Q: The target is an ArsR family transcriptional regulator from the Terrabacteria group.

Target sequence: MTNFKCSLDILNECIPVFEMLKDRQRQQILVHLTEKGPLTVNEIVELSDLSRPAISHHLKLLLQSDLVTFNKIGTQRIYRAVLQPSILKLQELVDSLQRDL

Starting nanobody, numbered sequentially along the chain: EVQLVESGGGLVQPGGSLRLSCAASGYIDVIAEIGWYRQAPGKGREFVAAIILTRPPEYADSVKGRFTISRDNSKNTVYLQMNSLRAEDTAVYYCAARLILVREPAYWGQGTQVTVSS

Predicted complex (target, then binder):
Amino acid sequence: MTNFKCSLDILNECIPVFEMLKDRQRQQILVHLTEKGPLTVNEIVELSDLSRPAISHHLKLLLQSDLVTFNKIGTQRIYRAVLQPSILKLQELVDSLQRDL
Amino acid sequence: EVQLVESGGGLVQPGGSLRLSCAASGYIDVIAEIGWYRQAPGKGREFVAAIILTRPPEYADSVKGRFTISRDNSKNTVYLQMNSLRAEDTAVYYCAARLILVREPAYWGQGTQVTVSS
Repeated sequence: MTNFKCSLDILNECIPVFEMLKDRQRQQILVHLTEKGPLTVNEIVELSDLSRPAISHHLKLLLQSDLVTFNKIGTQRIYRAVLQPSILKLQELVDSLQRDL
Repeated sequence: EVQLVESGGGLVQPGGSLRLSCAASGYIDVIAEIGWYRQAPGKGREFVAAIILTRPPEYADSVKGRFTISRDNSKNTVYLQMNSLRAEDTAVYYCAARLILVREPAYWGQGTQVTVSS
């Protein structure tokens, strides 16, 4: 069975990933979580120049886009990056574009 | 914090086979690559094989055709099947994980000894 999606359909599925990754602060949050994670919100704030409300806003966006998740320990959220599914989706786009050549 | 535990090493005669395992646990969501490296006495650590999230496995020239790397995602375990073993394959074999967005391997196992001897 061949893939029925065209490259434009796959690109549209990648748009949420691109929207999240275009922001330098979200890039930095993901790098911190990858290198030093899992981390609490306060620990992310300590690594950043941004205020806690700004970091919380970015984490909410990343959570809504499935680029991070958290576990609760006591009253604290402990965040971690979840990057593999998004990478596989981006690879699907590259593969589809290459097939169009 | 990724933990890697190797197993499966041992003593084997030339021409024999061994299967090494590398079990990954902890923060595995950010692993881009799991690879095997080996270090013989008095020598540096050298690349053997790697399994990469989005690409076919890679092998050092010295082991191509004899070694096969594979992954069981349900167990978060990577295997190195070593066939047609030779004396020069004698080494401590290490599993290493490279993380997404990070250039260098970040986590290493403790190593497992493979000895090929008559």

A: All structures and outcomes here are unverified predictions from a structural model, not measurements.

Q: Would Ile31→Leu with Leu99→Phe count as affinity maturation?

A: No, predicted affinity erodes. In the parent sequence, Ile31 in CDR1 hydrogen-bonds through its backbone to the target's Gln84, while Leu99 in CDR3 only grazes target Thr34. Leucine keeps that backbone but branches differently, and phenylalanine adds bulk. The mutant has no reliable placement, so the cause is unclear.

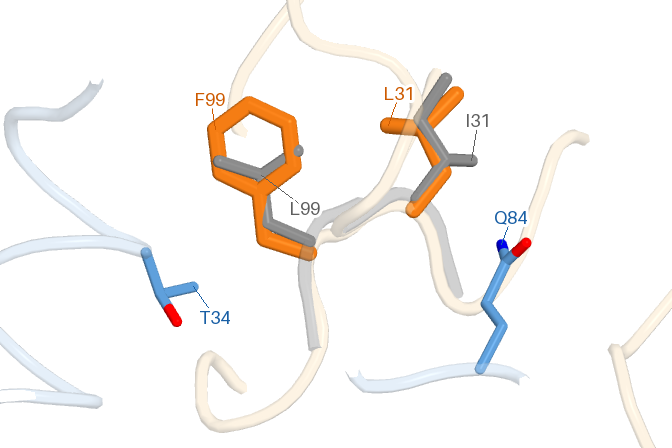
Ile31→Leu and Leu99→Phe near Thr34 and Gln84, with old side chains in gray, new ones in orange and target residues in blue. The close-ups each come from a single predicted structure, whose polar contacts are dashed; only those that persist from model to model count as bonds in the text.

Q: Are Arg55→Leu and Leu99→His worth making?

A: Probably not; binding is predicted to fall sharply. Arg55 in CDR2 only brushes the target's Gln91, and Leu99 is just as marginal. The mutations remove a charge and add a polar ring, but the old contacts are too light to explain why the mutant docks so uncertainly.

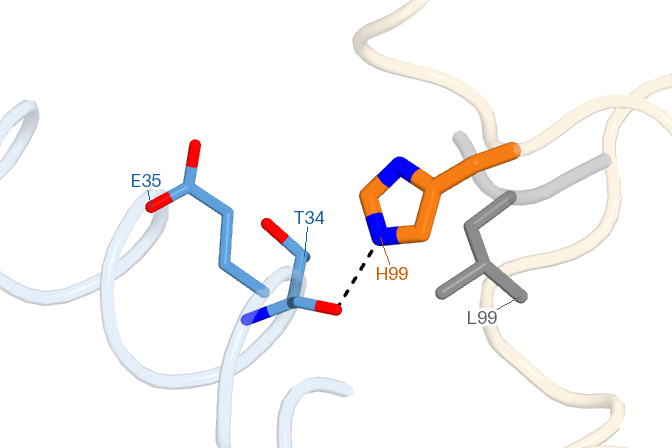
Leu99→His beside target Thr34 and Glu35.

Q: True or false: the Asp29→Met, Leu99→Arg, Leu101→Tyr mutant binds less tightly than the parent sequence.

A: True, far less tightly in the prediction, with no dependable binding mode. Methionine cannot keep Asp29's salt bridge to target Arg80. In CDR3, Leu101 rests on the target's hydrophobic Leu30, Val31 and Leu83, where tyrosine's hydroxyl may be unwelcome, and Arg99 adds a charge close by.

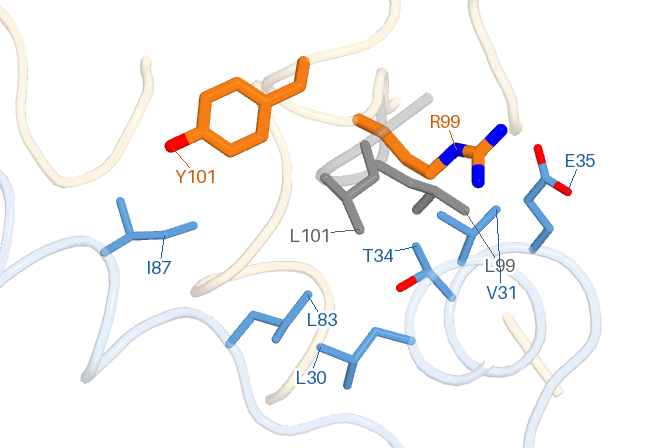
Leu101→Tyr and Leu99→Arg laid onto the parent's pose, near target Leu30, Val31, Thr34 and Leu83.

Q: Would switching to Tyr27→Met, Asp29→Lys and Val102→Arg improve our hit?

A: No, a large setback is predicted, and the complex is unresolved. Tyr27 in CDR1 lies against target Leu33, Gly37, Pro38 and Arg80 and hydrogen-bonds to the backbone of Leu33 and Ala81. Methionine lacks its ring and hydroxyl, and Lys29 could repel Arg80. Arg102 might pair with target Glu35, which Val102 touches, but no net benefit appears.

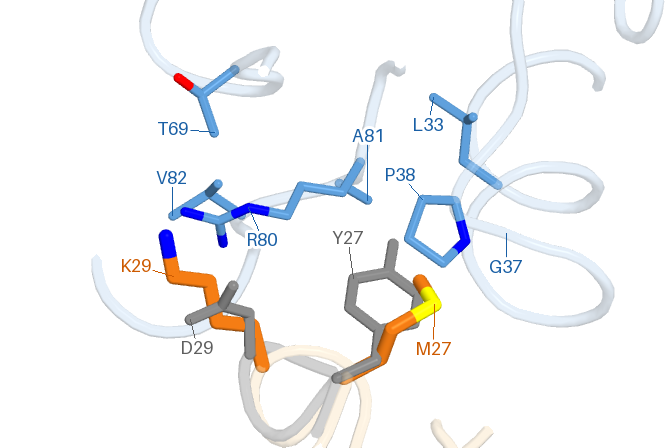
Tyr27→Met and Asp29→Lys overlaid on the parent's pose, near target Leu33, Pro38 and Arg80.

Q: Do Tyr27→Asp, Ile28→Met and Leu53→Ile mature affinity?

A: No, modelled affinity drops steeply. Aspartate is too short to cover Tyr27's surface, and Ile28 has only a glancing contact with target Gln84. Leu53 in CDR2 sits on the target's helical Gln84, Ile87 and Leu88, where isoleucine's branching might fit differently. Without a trustworthy structure, these effects cannot be separated.

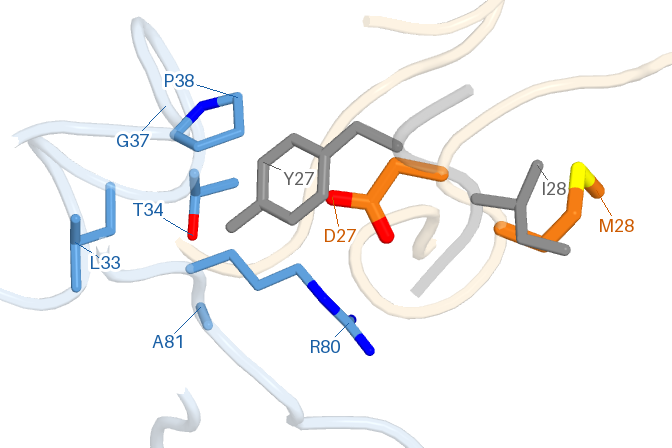
Tyr27→Asp and Ile28→Met with target Leu33, Pro38, Arg80 and Ala81.

Q: I'm thinking about Ile28→Leu, Asp29→Phe and Val102→Leu. Worth it?

A: Probably not; much weaker binding is expected, and the mutant finds no clear position. Both leucines are conservative replacements, near target Gln84 and Glu35 respectively. Phe29 is the more drastic change, putting a large nonpolar ring where a small acid pairs with target Arg80, though its effect is not isolated.

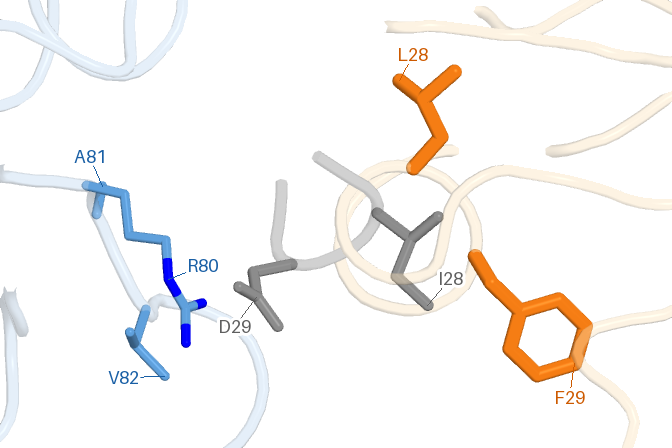
Asp29→Phe and Ile28→Leu superimposed on the parent's pose, beside target Arg80, Ala81 and Val82.

Q: True or false: Tyr27→Asn with Leu53→Arg loosens binding.

A: True, and by a wide predicted margin. Asparagine can hydrogen-bond but offers less surface than Tyr27. Arginine brings a charge to the target's Ile87 and Leu88, which suit the nonpolar Leu53. That mismatch is a plausible cause, but the mutant's placement is too uncertain to confirm it.

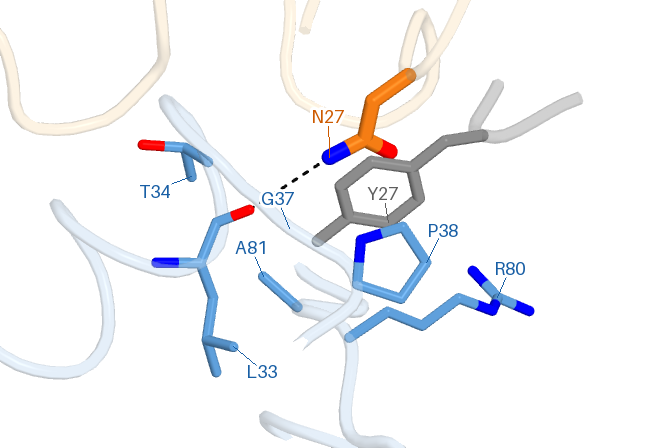
Tyr27→Asn near target Leu33, Gly37, Pro38 and Arg80.

Q: Would the Tyr27→Ile, Thr54→Glu, Arg55→Ser mutant improve on the parent sequence?

A: No, it is a major predicted setback, with no settled complex. Isoleucine cannot make Tyr27's side-chain hydrogen bonds. In CDR2, Thr54 leans on target Gln91 and Arg55 skims it; the two mutations there turn a positive charge into a negative one, which may contribute.

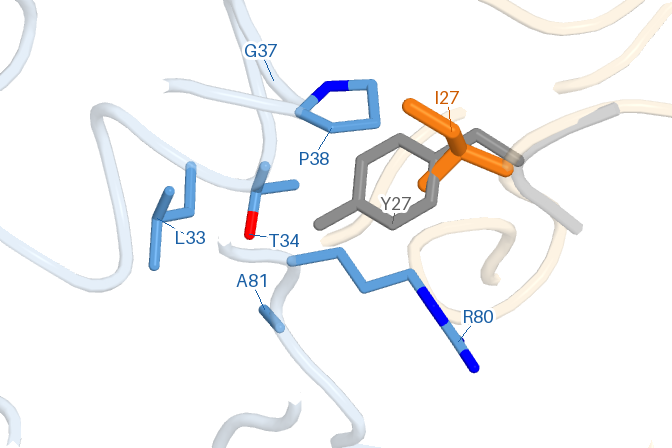
Tyr27→Ile laid onto the parent's pose, with target Leu33, Pro38, Arg80 and Ala81.

Q: Are Ile28→Lys, Asp29→Thr and Ile100→Glu affinity-maturing changes?

A: No, computed affinity erodes badly, and no convincing docking emerges. Ile100 in CDR3 nestles against the target's Leu83 and Ile87, where burying a carboxylate would probably be costly. Thr29 also gives up the charge that pairs with target Arg80, while Lys28 adds a positive one next door.

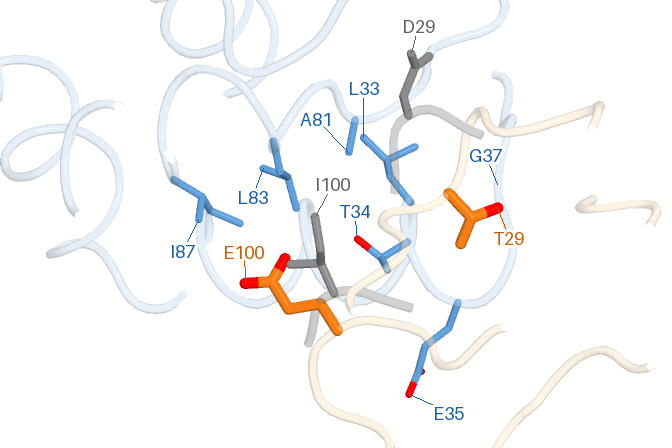
Ile100→Glu and Asp29→Thr overlaid on the parent's pose, with target Ala81, Leu83 and Ile87.

Q: What about Leu101→Phe and Val102→Phe? Worth it?

A: Probably, yes. A large gain in binding is predicted. Phe101 keeps leucine's contacts with target Leu30, Val31 and Leu83 and also reaches Thr34. Phe102 lies against target Glu35, as valine does, while the binder's Val30 loses touch with target Ala81. The broad nonpolar rings likely cover this helical surface more fully, though the credit belongs to the pair. This mutant becomes the parent sequence.

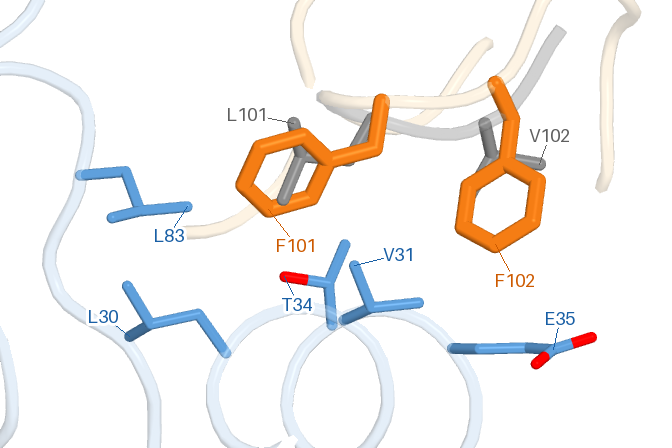
Leu101→Phe and Val102→Phe with target Leu30, Val31, Thr34, Glu35 and Leu83.

Q: True or false: the Tyr27→Leu, Ile28→Asn, Phe102→Lys mutant binds less tightly than this parent sequence.

A: True; predicted binding is far weaker, and its geometry is uncertain. Leu27 has no hydroxyl for the backbone of target Leu33 and Ala81, and Asn28 makes a peripheral position polar. Lysine could complement target Glu35 in charge, but lacks the flat surface that Phe102 lays against it.

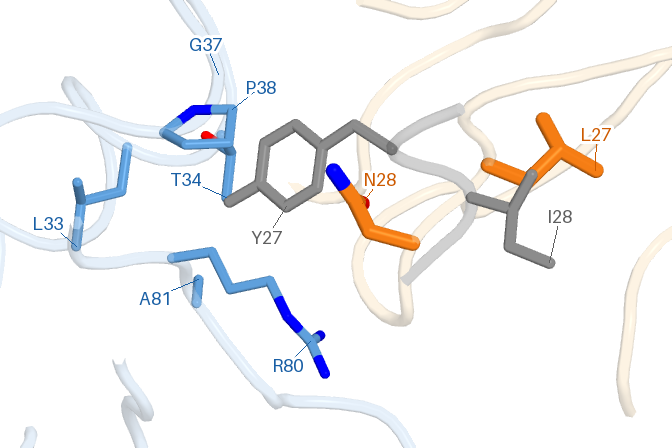
Tyr27→Leu and Ile28→Asn near target Leu33, Pro38, Arg80 and Ala81.

Q: Would adopting Tyr27→Asn, Ile100→Val and Phe102→Tyr improve our hit?

A: No, it is a setback in the model. Asn27 hydrogen-bonds to the backbone of target Leu33 and Thr34 and still touches Gly37, but loses Pro38, Arg80 and Ala81. The smaller Val100 still meets target Leu83 and Ile87, and Tyr102 adds a hydrogen bond to Glu35. The binder's Glu1 and Asp29 gain backbone bonds to target Gly37 and Leu83 respectively. These additions apparently fail to repay the lost contacts.

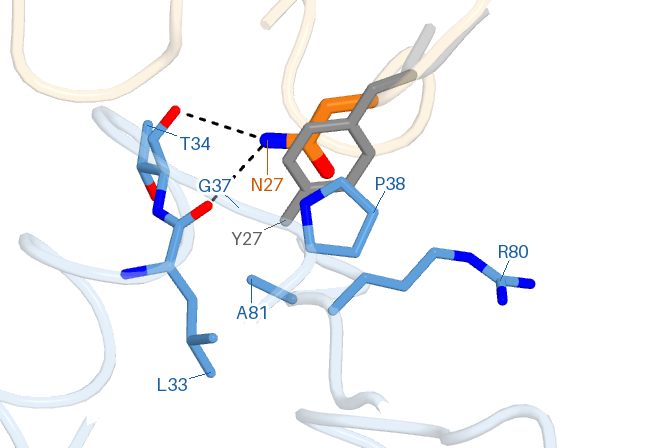
Tyr27→Asn among target Leu33, Thr34, Gly37 and Pro38.

Q: Would Leu99→Thr, Phe101→Leu and Phe102→Ser be considered affinity-maturing?

A: No, predicted affinity falls a long way. Leu99 sits against target Thr34 in the current parent sequence, whereas threonine scarcely reaches it. Leu101 keeps target Val31 and Thr34 but loses Leu30 and Leu83, and Ser102 makes no lasting contact. Shrinking all three side chains seems to strip away much of CDR3's hydrophobic grip.

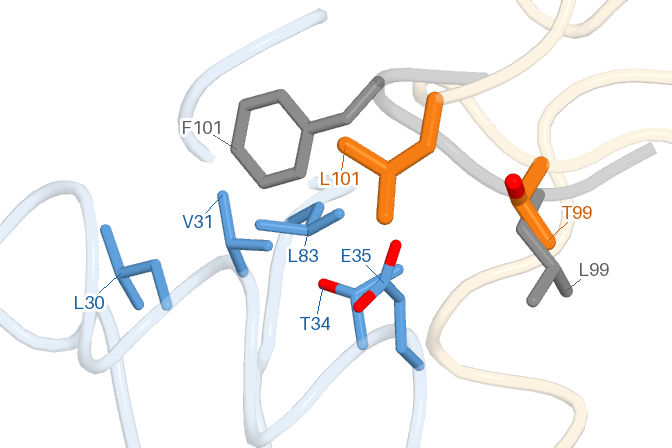
Phe101→Leu and Leu99→Thr with target Leu30, Val31, Thr34 and Leu83.

Q: Is it worth trying Asp29→Ser, Phe101→Leu and Phe102→Leu?

A: Probably not; a large loss of binding is predicted. Ser29 trades the salt bridge with target Arg80 for a hydrogen bond to Ala81's backbone. Leu101 holds target Leu30, Val31 and Leu83 but loses Thr34, which the binder's Tyr27 now touches. Leu102 still meets target Glu35. Most contacts survive, so the rings' greater area may matter, although Ser29 complicates that reading.

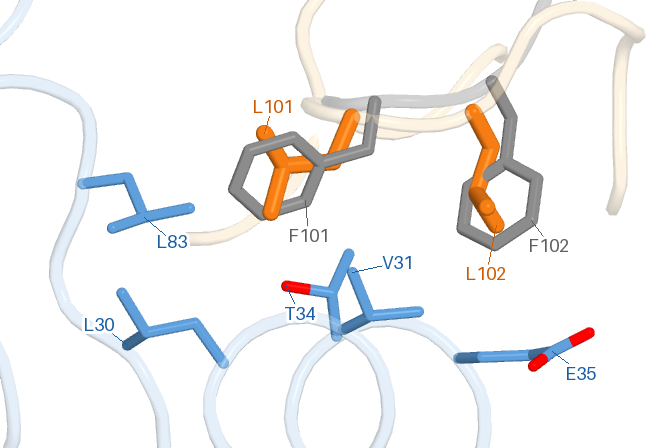
Phe101→Leu and Phe102→Leu beside target Leu30, Val31, Thr34, Glu35 and Leu83.

Q: True or false: Tyr27→Ile with Ile100→Leu weakens binding.

A: True, greatly so in the prediction, leaving no credible arrangement. Ile27 again removes the ring and hydroxyl that engage the target around Leu33 and Ala81. Leu100 stays hydrophobic but presents a different shape to target Leu83 and Ile87. Either could be responsible.

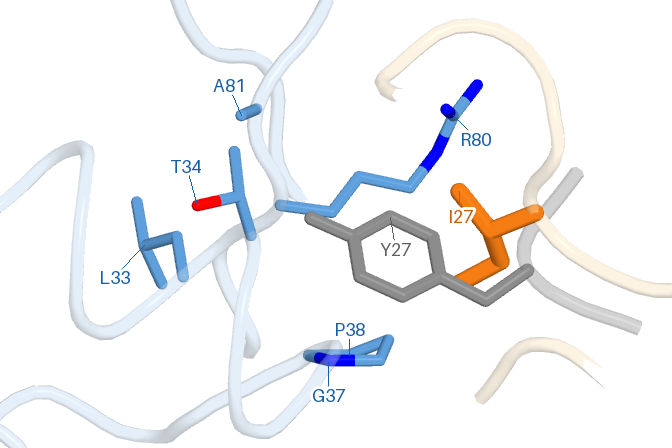
Tyr27→Ile near target Leu33, Gly37, Pro38 and Ala81.

Q: Would swapping the parent sequence for the Tyr27→Glu, Asp29→Ser, Tyr107→Arg mutant improve our hit?

A: Yes, an improvement is predicted. Glu27 gives up tyrosine's hydrogen bonds but stays against target Pro38 and Arg80, taking over the salt bridge from Asp29. Ser29 now touches target Val82 and hydrogen-bonds to the backbone of Leu83 and Gln84, through both its hydroxyl and its own backbone. In CDR3, Arg107 bonds to the backbone of target Glu35, which Tyr107 only grazes. The binder's Ile28 gains a backbone bond to target Gln84, and its Val30 meets target Ala81 and Leu83.

Moving the acid may let CDR1 settle closer while keeping Arg80 paired, but no mutation is tested alone. All three carry forward into the parent sequence.

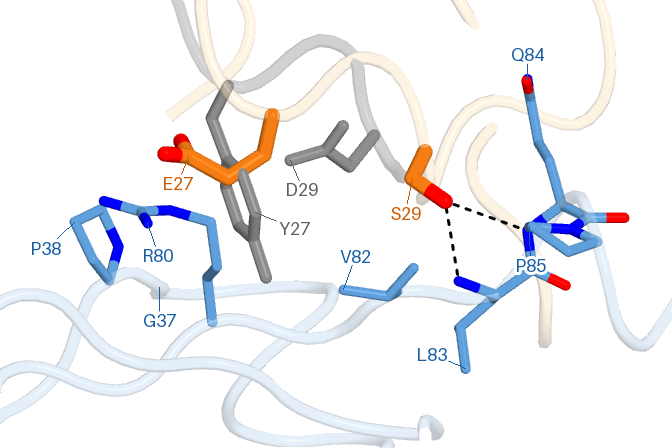
Tyr27→Glu and Asp29→Ser with target Pro38, Arg80, Val82, Leu83 and Gln84.

Q: Do Ile100→Tyr and Arg107→Asn mature affinity?

A: No, expected affinity erodes severely, and the mutant cannot be placed reliably. Tyrosine may be too bulky for Ile100's spot against target Leu83 and Ile87. Asparagine is neutral and perhaps too short to keep Arg107's hydrogen bond to the backbone of target Glu35.

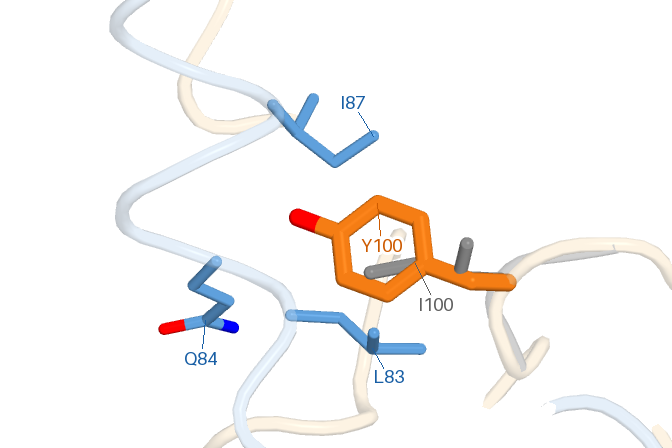
Ile100→Tyr laid onto the parent's pose, beside target Leu83, Gln84 and Ile87.

Q: I'm considering Leu53→Tyr, Ile100→Thr and Phe101→Tyr. Worth it?

A: Probably not; binding is predicted to plunge, with no well-defined complex. Each mutation adds a hydroxyl at a largely hydrophobic contact: Leu53 meets target Ile87 and Leu88, Ile100 meets Leu83 and Ile87, and Phe101 meets Leu30, Val31 and Leu83. Burying those groups without hydrogen-bond partners would plausibly be costly.

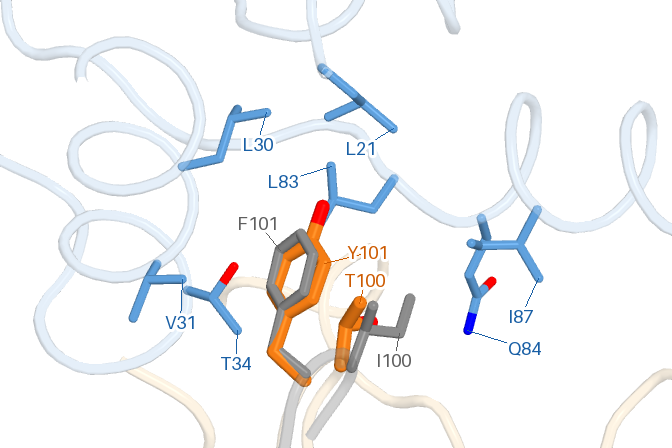
Phe101→Tyr and Ile100→Thr superimposed on the parent's pose, with target Leu30, Val31, Leu83 and Ile87.

Q: Which design is best overall?

A: The one carrying Tyr27→Glu, Asp29→Ser, Leu101→Phe, Val102→Phe and Tyr107→Arg. It is predicted to bind far better than the starting nanobody, with moderate confidence in its interface.

Final sequence: EVQLVESGGGLVQPGGSLRLSCAASGEISVIAEIGWYRQAPGKGREFVAAIILTRPPEYADSVKGRFTISRDNSKNTVYLQMNSLRAEDTAVYYCAARLIFFREPARWGQGTQVTVSS

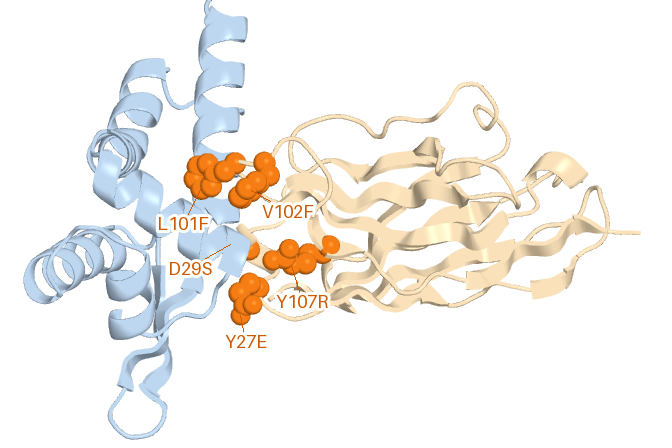
The whole final complex, with the target in pale blue, the binder in pale orange and side chains that differ from the start as orange spheres.

Q: What does this target want from a binder?

A: The predictions favor nonpolar side chains against its helices. In CDR3, that means Leu99 on target Thr34, Ile100 on Leu83 and Ile87, Phe101 on Leu30, Val31, Thr34 and Leu83, and Phe102 on Val31, Thr34 and Glu35. In CDR2, Leu53 covers target Gln84, Ile87 and Leu88, with Thr54 against Gln91.

Around that core, they favor well-placed polar groups: an acid at binder position 27 for target Arg80, a small serine at 29 for the backbone of Leu83 and Gln84, and a long arginine at 107 for the backbone of Glu35. The binder's Ile28 and Ile31 add backbone bonds to target Gln84.

They disfavor charges or hydroxyls at binder positions 53, 100 and 101, shrinking the two phenylalanines, and leaving target Arg80 without an acidic partner. Every mutant combines several mutations, so these preferences are inferences about combinations.